# Fitting a Minibinder to the Surface of TsaE

The binder covers a surface where an aromatic-rich loop runs into a short strand, flanked by a helical patch and a polar loop. This surface belongs to the tRNA threonylcarbamoyladenosine biosynthesis protein TsaE from Mycoplasmatota, and the 69-residue minibinder meets it with two helices. All structures and binding effects described here are computed, not measured.

Target sequence: MNYNHLINTLNNKEKILVKTIEDLHLVVNKILSLNKQFIYLIGDFGAGKTAFVKALAKALGINQEITSPSFNFMFSYNKLIHIDLDNYNSDLSEFEDYFEDKFVAIEWANKLKFLYNNSVVIFIKMLENEEREFNIHW

Starting binder sequence: QSGIDLSKYSKDELKEFRKAAYKAQEKLHNFAESGGKSGLVPDYILDKAREALEEVEEFIREVNYYLAQ

A model of the two together, with the target as the first chain:
Amino acid sequence: MNYNHLINTLNNKEKILVKTIEDLHLVVNKILSLNKQFIYLIGDFGAGKTAFVKALAKALGINQEITSPSFNFMFSYNKLIHIDLDNYNSDLSEFEDYFEDKFVAIEWANKLKFLYNNSVVIFIKMLENEEREFNIHW
Amino acid sequence: QSGIDLSKYSKDELKEFRKAAYKAQEKLHNFAESGGKSGLVPDYILDKAREALEEVEEFIREVNYYLAQ
């Protein structure tokens, strides 16, 4: 997918620096305040995509353990759909019936060809000091 | 472990099985979460639901591996 074109249609951006895992609540609070249904997570292995989804799920009141779906591609919870595209090579049409009005957090979303309406895109960059920079576009 | 010989089925049939399994996963997740919060479901029933959830997730993985070939 050509992200430059799609991101250019998103007029707002913000950077949040995460120094420790406790700072993830700052990103989660921002994302919840935006209230976008689709949350696109883009970053290298170990950048913090799944850690963010865990923090989001906790804020949504989900008590079940959150792990990356991996070869399951999708896990469905109350208020949250968690999708992992790392090993998935098709579009999301097979999963759309499950979305309803749940938040949809998508790891490895750089593999998608388009954004749904009502989306926020998060680029997670690991800095040299192992802090994380969350670049949020909406 | 499913115990089903996946080679007996077409790709389309396996995708339908997977679709049904994803629905079962959703319902089991919701039951386990809601039942746990309510306190109205005995623990042994919640445990059986979680066991069933693991089996459904394993089945989905088996189908996904098979279809990826």
């Amino acid at each position: 997918m050509n992200y430059n074109h799609l991101i250019n249609t998103l007029n707002n951006k913000e950077k949040i620096l995460v120094k420790t895992i406790e700072d993830l609540h700052l990103v989660v609070n921002k994302i919840l305040s935006l209230n976008k249904q689709f949350i696109y997570l883009i970053g290298d292995f170990g950048a913090g995509k799944t850690a963010f989804v865990k923090a989001l799920a906790k804020a949504l009141g989900i008590n079940q353990e959150i792990t990356s779906p991996s070869f399951n591609f999708m896990f469905s919870y109350n208020k949250l759909i968690h999708i992992d595209l790392d090993n998935y090579n098709s579009d999301l049409s097979e999963f759309e019936d499950y979305f309803e009005d749940k938040f949809v957090a998508i790891e490895w979303a750089n593999k998608l060809k388009f954004l749904y309406n009502n989306s926020v895109v998060i680029f997670i960059k690991m800095l040299e000091n192992e802090e994380r920079e969350f670049n949020i576009h909406w | 472990q499913s115990g089903i010989d996946l080679s007996k089925y077409s790709k389309d049939e396996l995708k339908e099985f997977r679709k049904a399994a994803y629905k079962a996963q959703e319902k089991l997740h919701n039951f386990a979460e809601s039942g746990g919060k309510s306190g109205l479901v005995p623990d042994y029933i919640l445990d059986k639901a979680r066991e069933a959830l693991e089996e459904v997730e394993e089945f989905i993985r088996e189908v996904n591996y098979y279809l990826a070939q």

Each mutant is built from the running best, initially the starting binder, and compared with it. Changes always refer to binder residues.

## The polar loop and the strand

The Glu33→Asp/Glu57→Gln variant shows essentially unchanged predicted binding. On the binder's first helix, the shorter Asp33 keeps a hydrogen bond to the backbone of target Asn63, but gives up those to the Asn63 and Gln64 side chains, along with contact with Ile62. On the second helix, Gln57 still rests against target Phe75 but lacks the backbone hydrogen bond to Asn72. New contacts, including a hydrogen bond from binder Glu26 to target Ser76, may offset these losses. The starting binder remains the running best.

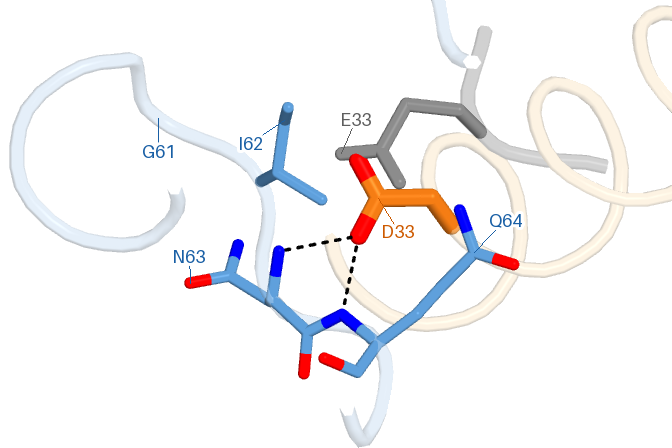
Glu33→Asp beside target Ile62, Asn63 and Gln64, with the old side chain gray, the new one orange and target residues blue. Dashes in these pictures mark polar contacts in a single prediction; a bond that most other predictions lack is treated as absent in the text.

When Gln25→Met/Glu26→Arg is introduced into the running best, predicted binding declines. In the first helix, Gln25 hydrogen-bonds to the backbone of target Met74, and Glu26 forms a salt bridge with target Lys102. The mutant cannot be placed reliably on the target. Methionine lacks the amide and arginine reverses the charge, so either could be responsible.

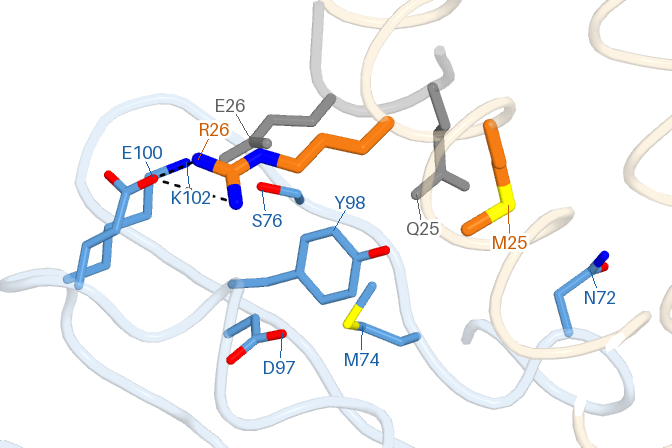
Gln25→Met/Glu26→Arg near target Met74, Ser76, Glu100 and Lys102.

## The polar loop and the aromatic cluster

With Glu33→Asp/Asn64→Trp, binding is predicted to improve greatly, and this mutant becomes the running best. Asp33 hydrogen-bonds to the backbones of target Asn63 and Gln64. On the second helix, Asn64 bonds to the backbone of target Phe71 and touches Phe73, whereas tryptophan trades that bond for a broad contact with target Phe73, Tyr88, Ser90 and Phe95. Burying a large ring among aromatic residues is a plausible source of the gain, although neither change is tested alone.

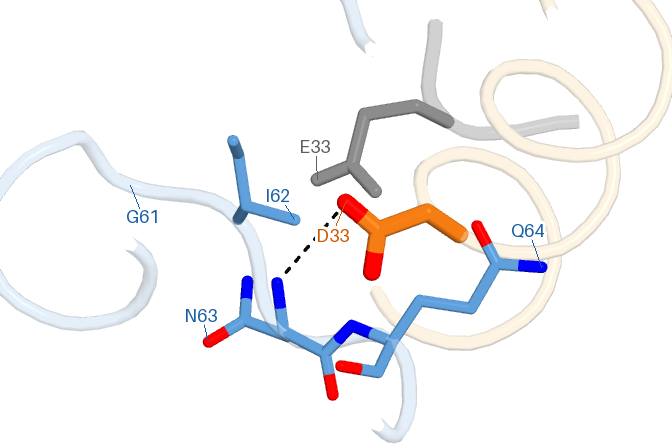
Glu33→Asp against the target loop from Gly61 to Gln64.

## The helical patch and its neighbors

With Arg18→Lys, the binder's modelled hold on the target loosens sharply. Either residue at this first-helix position forms a salt bridge with target Glu94, so charge alone appears insufficient. Elsewhere, binder Lys19 loses a salt bridge to target Asp97, and binder Ala68 loses contact with target Tyr88. Arginine's longer reach and broad guanidinium group may help seat the helices.

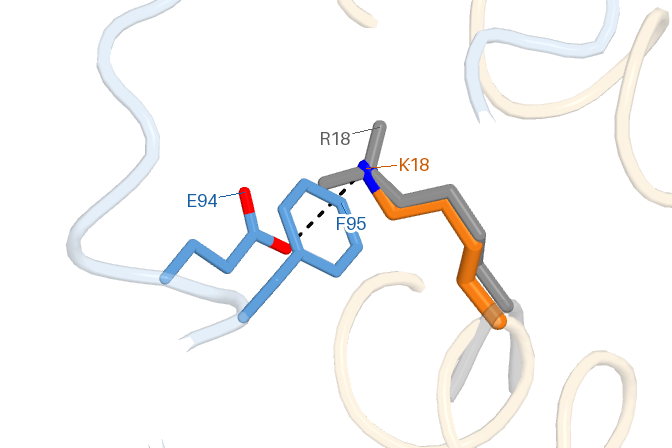
Arg18→Lys beside target Glu94 and Phe95.

The Tyr22→Phe/Glu57→Asp variant shows far poorer predicted binding. Tyr22, on the first helix, lies against target Met74, Phe95 and Tyr98 and hydrogen-bonds to the backbone of Asn72, while binder Glu57 touches target Phe75. The mutant has no dependable bound arrangement. Loss of the tyrosine hydroxyl is a possible cause, but the shorter acid at position 57 may also contribute.

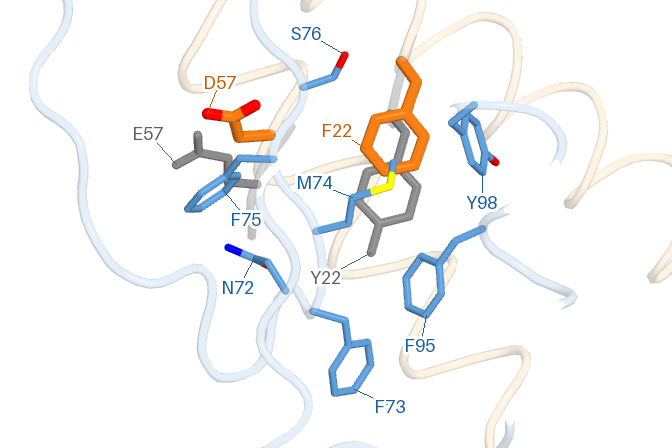
Tyr22→Phe/Glu57→Asp among target Asn72, Met74, Phe75, Phe95 and Tyr98.

When Arg18→Gly/Glu26→Lys is introduced into the running best, computed binding declines steeply. The original side chains form salt bridges with target Glu94 and Lys102, respectively. Glycine cannot make such a bridge and tends to destabilize helices, while lysine would face a like charge. These explanations are inferences, since the mutant's position on the target is uncertain.

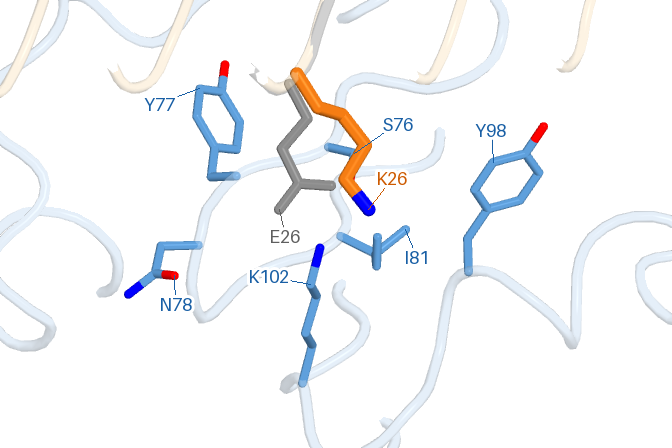
Glu26→Lys, laid onto the earlier design's pose, near target Ser76, Tyr98 and Lys102.

## The polar edge

In the case of Asn30→Asp, predicted binding suffers. Asn30, on the first helix, sits against target Asn78, whereas aspartate only grazes that residue and target Gln64. Binder Glu57 and Arg61 regain hydrogen bonds to target Asn72, apparently without compensating. A neutral amide may suit this edge because a charged group is harder to strip of water.

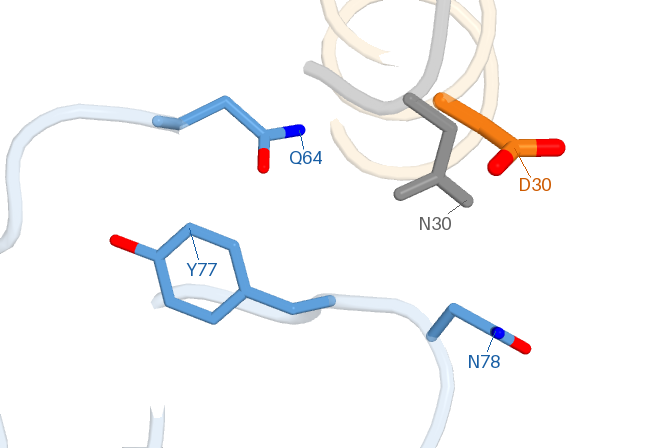
Asn30→Asp near target Gln64, Tyr77 and Asn78.

With Asp33→Thr, the binder's hold is expected to loosen. Threonine still touches target Gln64 but loses aspartate's hydrogen bonds to the backbones of target Asn63 and Gln64. Binder Lys37 also loses its bond to target Gly61. A carboxylate seems better matched to this loop's backbone than a short, branched alcohol.

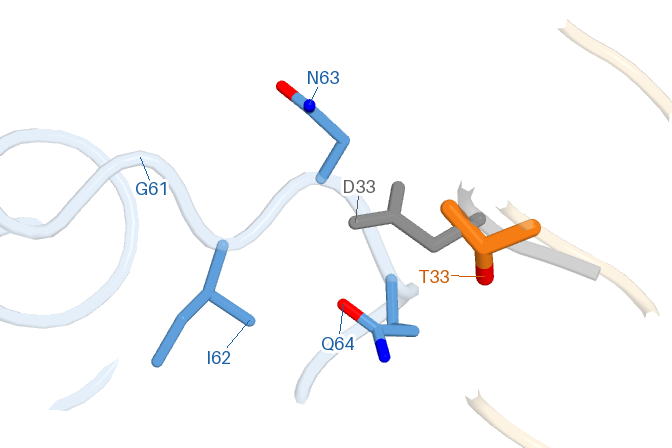
Asp33→Thr beside target Gly61, Asn63 and Gln64.

## The aromatic face

The Lys23→Asp/Trp64→Met variant shows poorer predicted binding. Lys23, on the first helix, lies against target Tyr98, but aspartate makes no lasting contact. Met64 retains target Phe73 and Tyr88 while losing Ser90 and Phe95, and binder Lys19 loses its links to target Asp97 and Tyr98. Both changes reduce contact with aromatic residues, and they may share the cost.

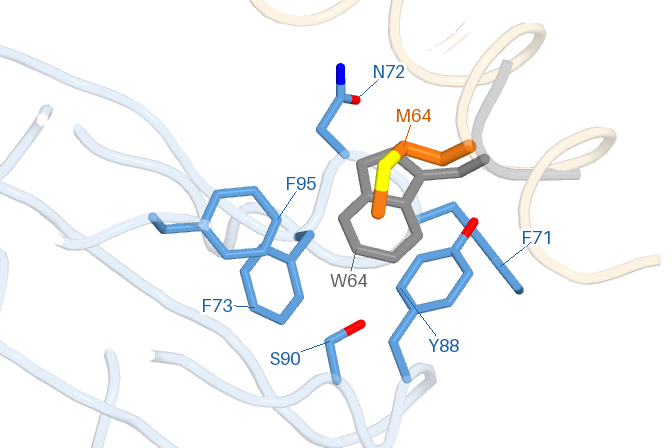
Trp64→Met among target Phe73, Tyr88, Ser90 and Phe95.

When Tyr22→Gln/Lys37→Arg is introduced into the running best, predicted binding falls markedly. Glutamine can form hydrogen bonds but has no ring to replace tyrosine against target Met74, Phe95 and Tyr98. Farther along the first helix, arginine might disturb the bond that Lys37 makes to the backbone of target Gly61. No reliable complex emerges to separate these possibilities.

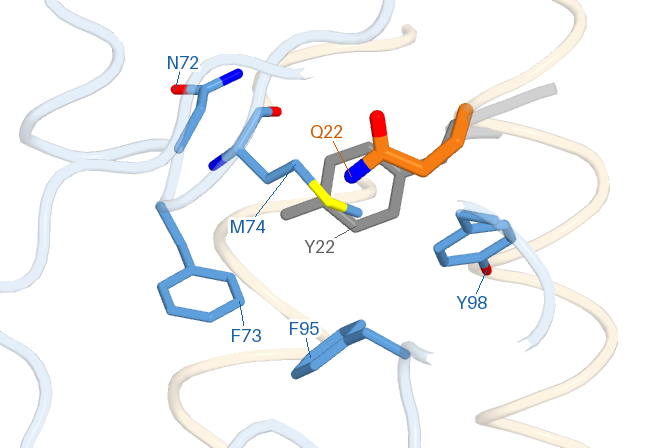
Tyr22→Gln near target Asn72, Met74, Phe95 and Tyr98.

As for Tyr22→Ile, modelled binding suffers severely. Isoleucine is hydrophobic but offers neither tyrosine's flat ring nor a hydroxyl for the backbone of target Asn72, and the binder's placement becomes uncertain. This single change suggests that position 22 needs more than nonpolar bulk.

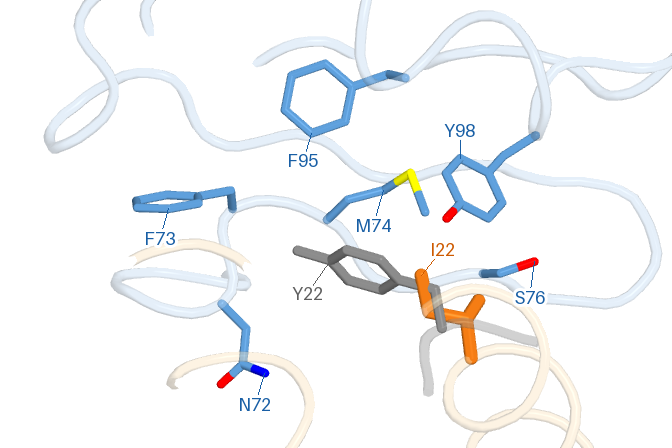
Tyr22→Ile near target Asn72, Met74, Phe95 and Tyr98.

## The strand and the loops around it

With Gln25→Leu/Arg61→Tyr, the predicted hold loosens greatly. In the running best, Gln25 touches target Phe75 and bonds to the backbone of Ser76, while Arg61 on the binder's second helix lies along target Phe71 and Asn72. The mutant lacks a well-defined binding mode. Leucine's inability to form a side-chain hydrogen bond, tyrosine's rigid ring, or both may be responsible.

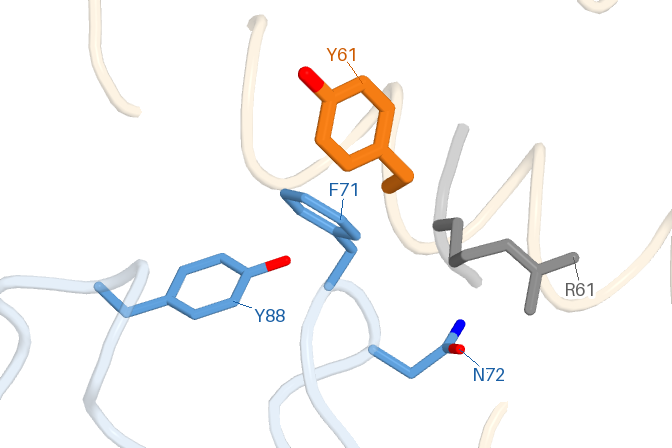
Arg61→Tyr beside target Phe71, Asn72 and Tyr88.

The Arg61→Leu variant shows much poorer computed binding. Here the loss of arginine alone leaves the complex unresolved. Its long chain and polar tip probably complement the pairing of target Phe71 and Asn72 in a way that leucine cannot.

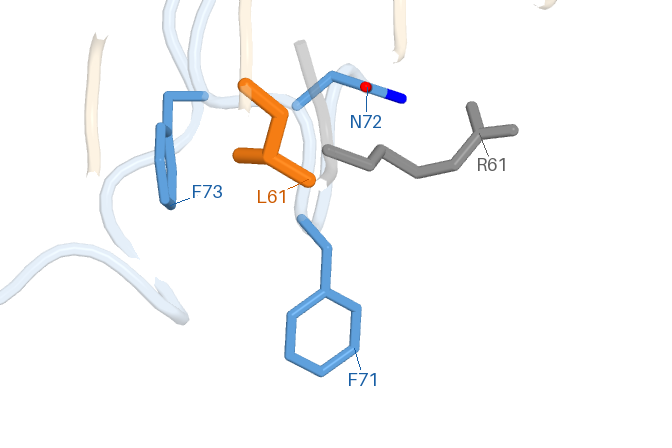
Arg61→Leu beside target Phe71, Asn72 and Phe73.

When Glu57→Asn is introduced into the running best, predicted binding improves, and the change is carried forward. Glutamate leans on target Phe75, whereas asparagine sits against target Asn72 and bonds to it through the binder backbone. Binder Gln25 regains its bond to target Met74, and binder His29 and Lys15 reach target Phe75 and Glu94, respectively. Binder Ile60 eases away from the target. The benefit may therefore come from a small resettling of the whole interface.

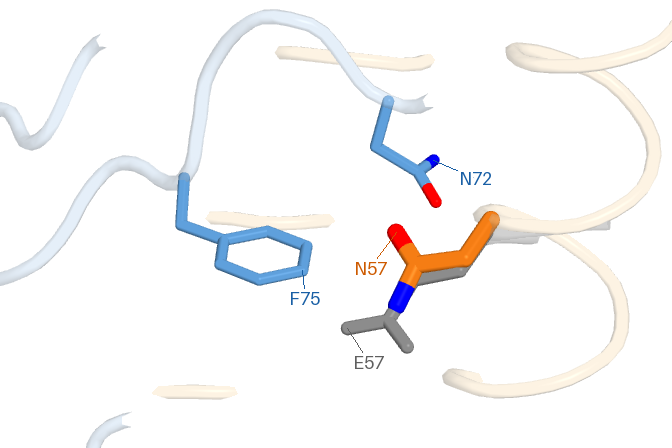
Glu57→Asn near target Asn72 and Phe75.

In the case of Ala32→Ile, binding is predicted to improve, making this mutant the running best. Alanine at this first-helix position only brushes target Gln64, and isoleucine has no persistent target contact, so the contacts do not explain the gain. Better packing within the binder is one possibility.

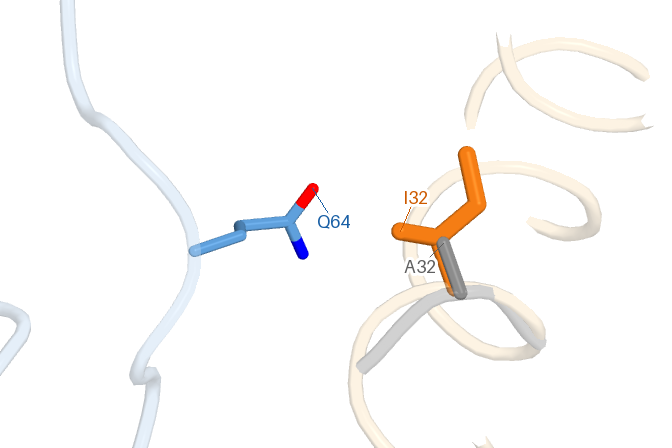
Ala32→Ile near target Gln64.

With Ile60→Ser, the modelled hold loosens substantially. Both residues, on the second helix, merely skim target Asn72. Binder Ala68 loses contact with target Tyr88 and binder Arg18 gains contact with target Phe95, but these shifts hardly explain so large an effect. Isoleucine may instead support the packing between the binder's helices.

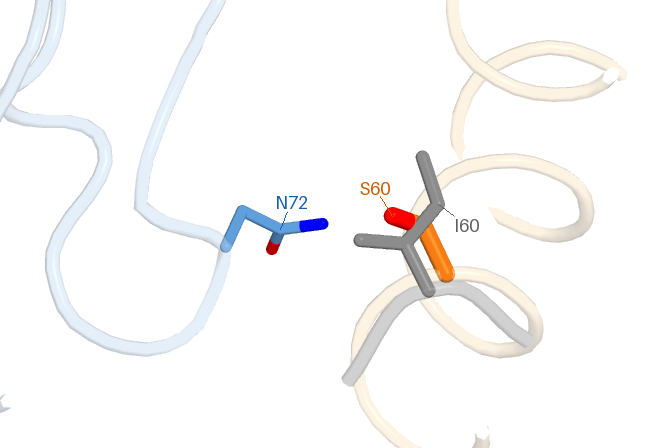
Ile60→Ser near target Asn72.

The Asp33→Glu/Ile60→Arg variant shows far poorer predicted binding. Glutamate lengthens the side chain that bonds to target Asn63 and Gln64, and arginine puts a charge in place of a hydrophobic residue with little target contact. The mutant cannot be positioned with confidence. Because the starting binder accommodates Glu33, Arg60 is the likelier cause, though this pair does not prove it.

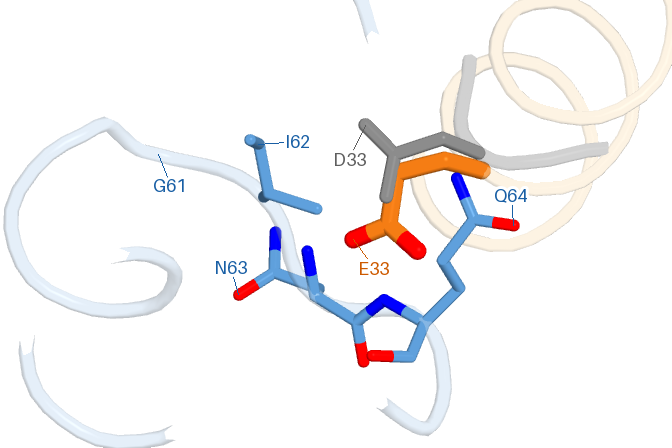
Asp33→Glu, laid onto the earlier design's pose, beside target Ile62, Asn63 and Gln64.

## The interface as a whole

The best design overall carries Ala32→Ile/Glu33→Asp/Glu57→Asn/Asn64→Trp. It is predicted to bind far better than the starting binder, and its interface is modelled with confidence.

Final binder sequence: QSGIDLSKYSKDELKEFRKAAYKAQEKLHNFIDSGGKSGLVPDYILDKAREALEEVNEFIREVWYYLAQ

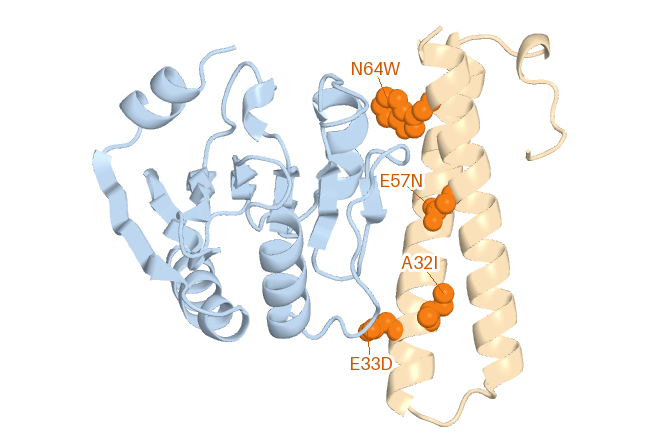
The final complex, with the target pale blue, the binder pale orange and side chains that differ from the start as orange spheres.

On the binder's first helix, the predictions favor tyrosine at 22, which combines aromatic packing with a hydrogen bond to the target backbone. They favor arginine at 18 and glutamate at 26 opposite target Glu94 and Lys102, neutral amides at 25 and 30, and aspartate at 33 against the polar loop. On the second helix, they favor asparagine at 57 and arginine at 61 around target Asn72, with tryptophan at 64 spanning target Phe73, Tyr88 and Phe95. Isoleucine is preferred at binder positions 32 and 60 despite little direct contact. The evidence for positions 25, 26 and 64 comes only from paired changes.

The same predictions argue against replacing binder Tyr22 or Arg61, reversing the charge at 26, adding an acid at 30 or making position 60 polar. Even a conservative exchange such as Arg18→Lys can keep its salt bridge and still lose much of the predicted binding.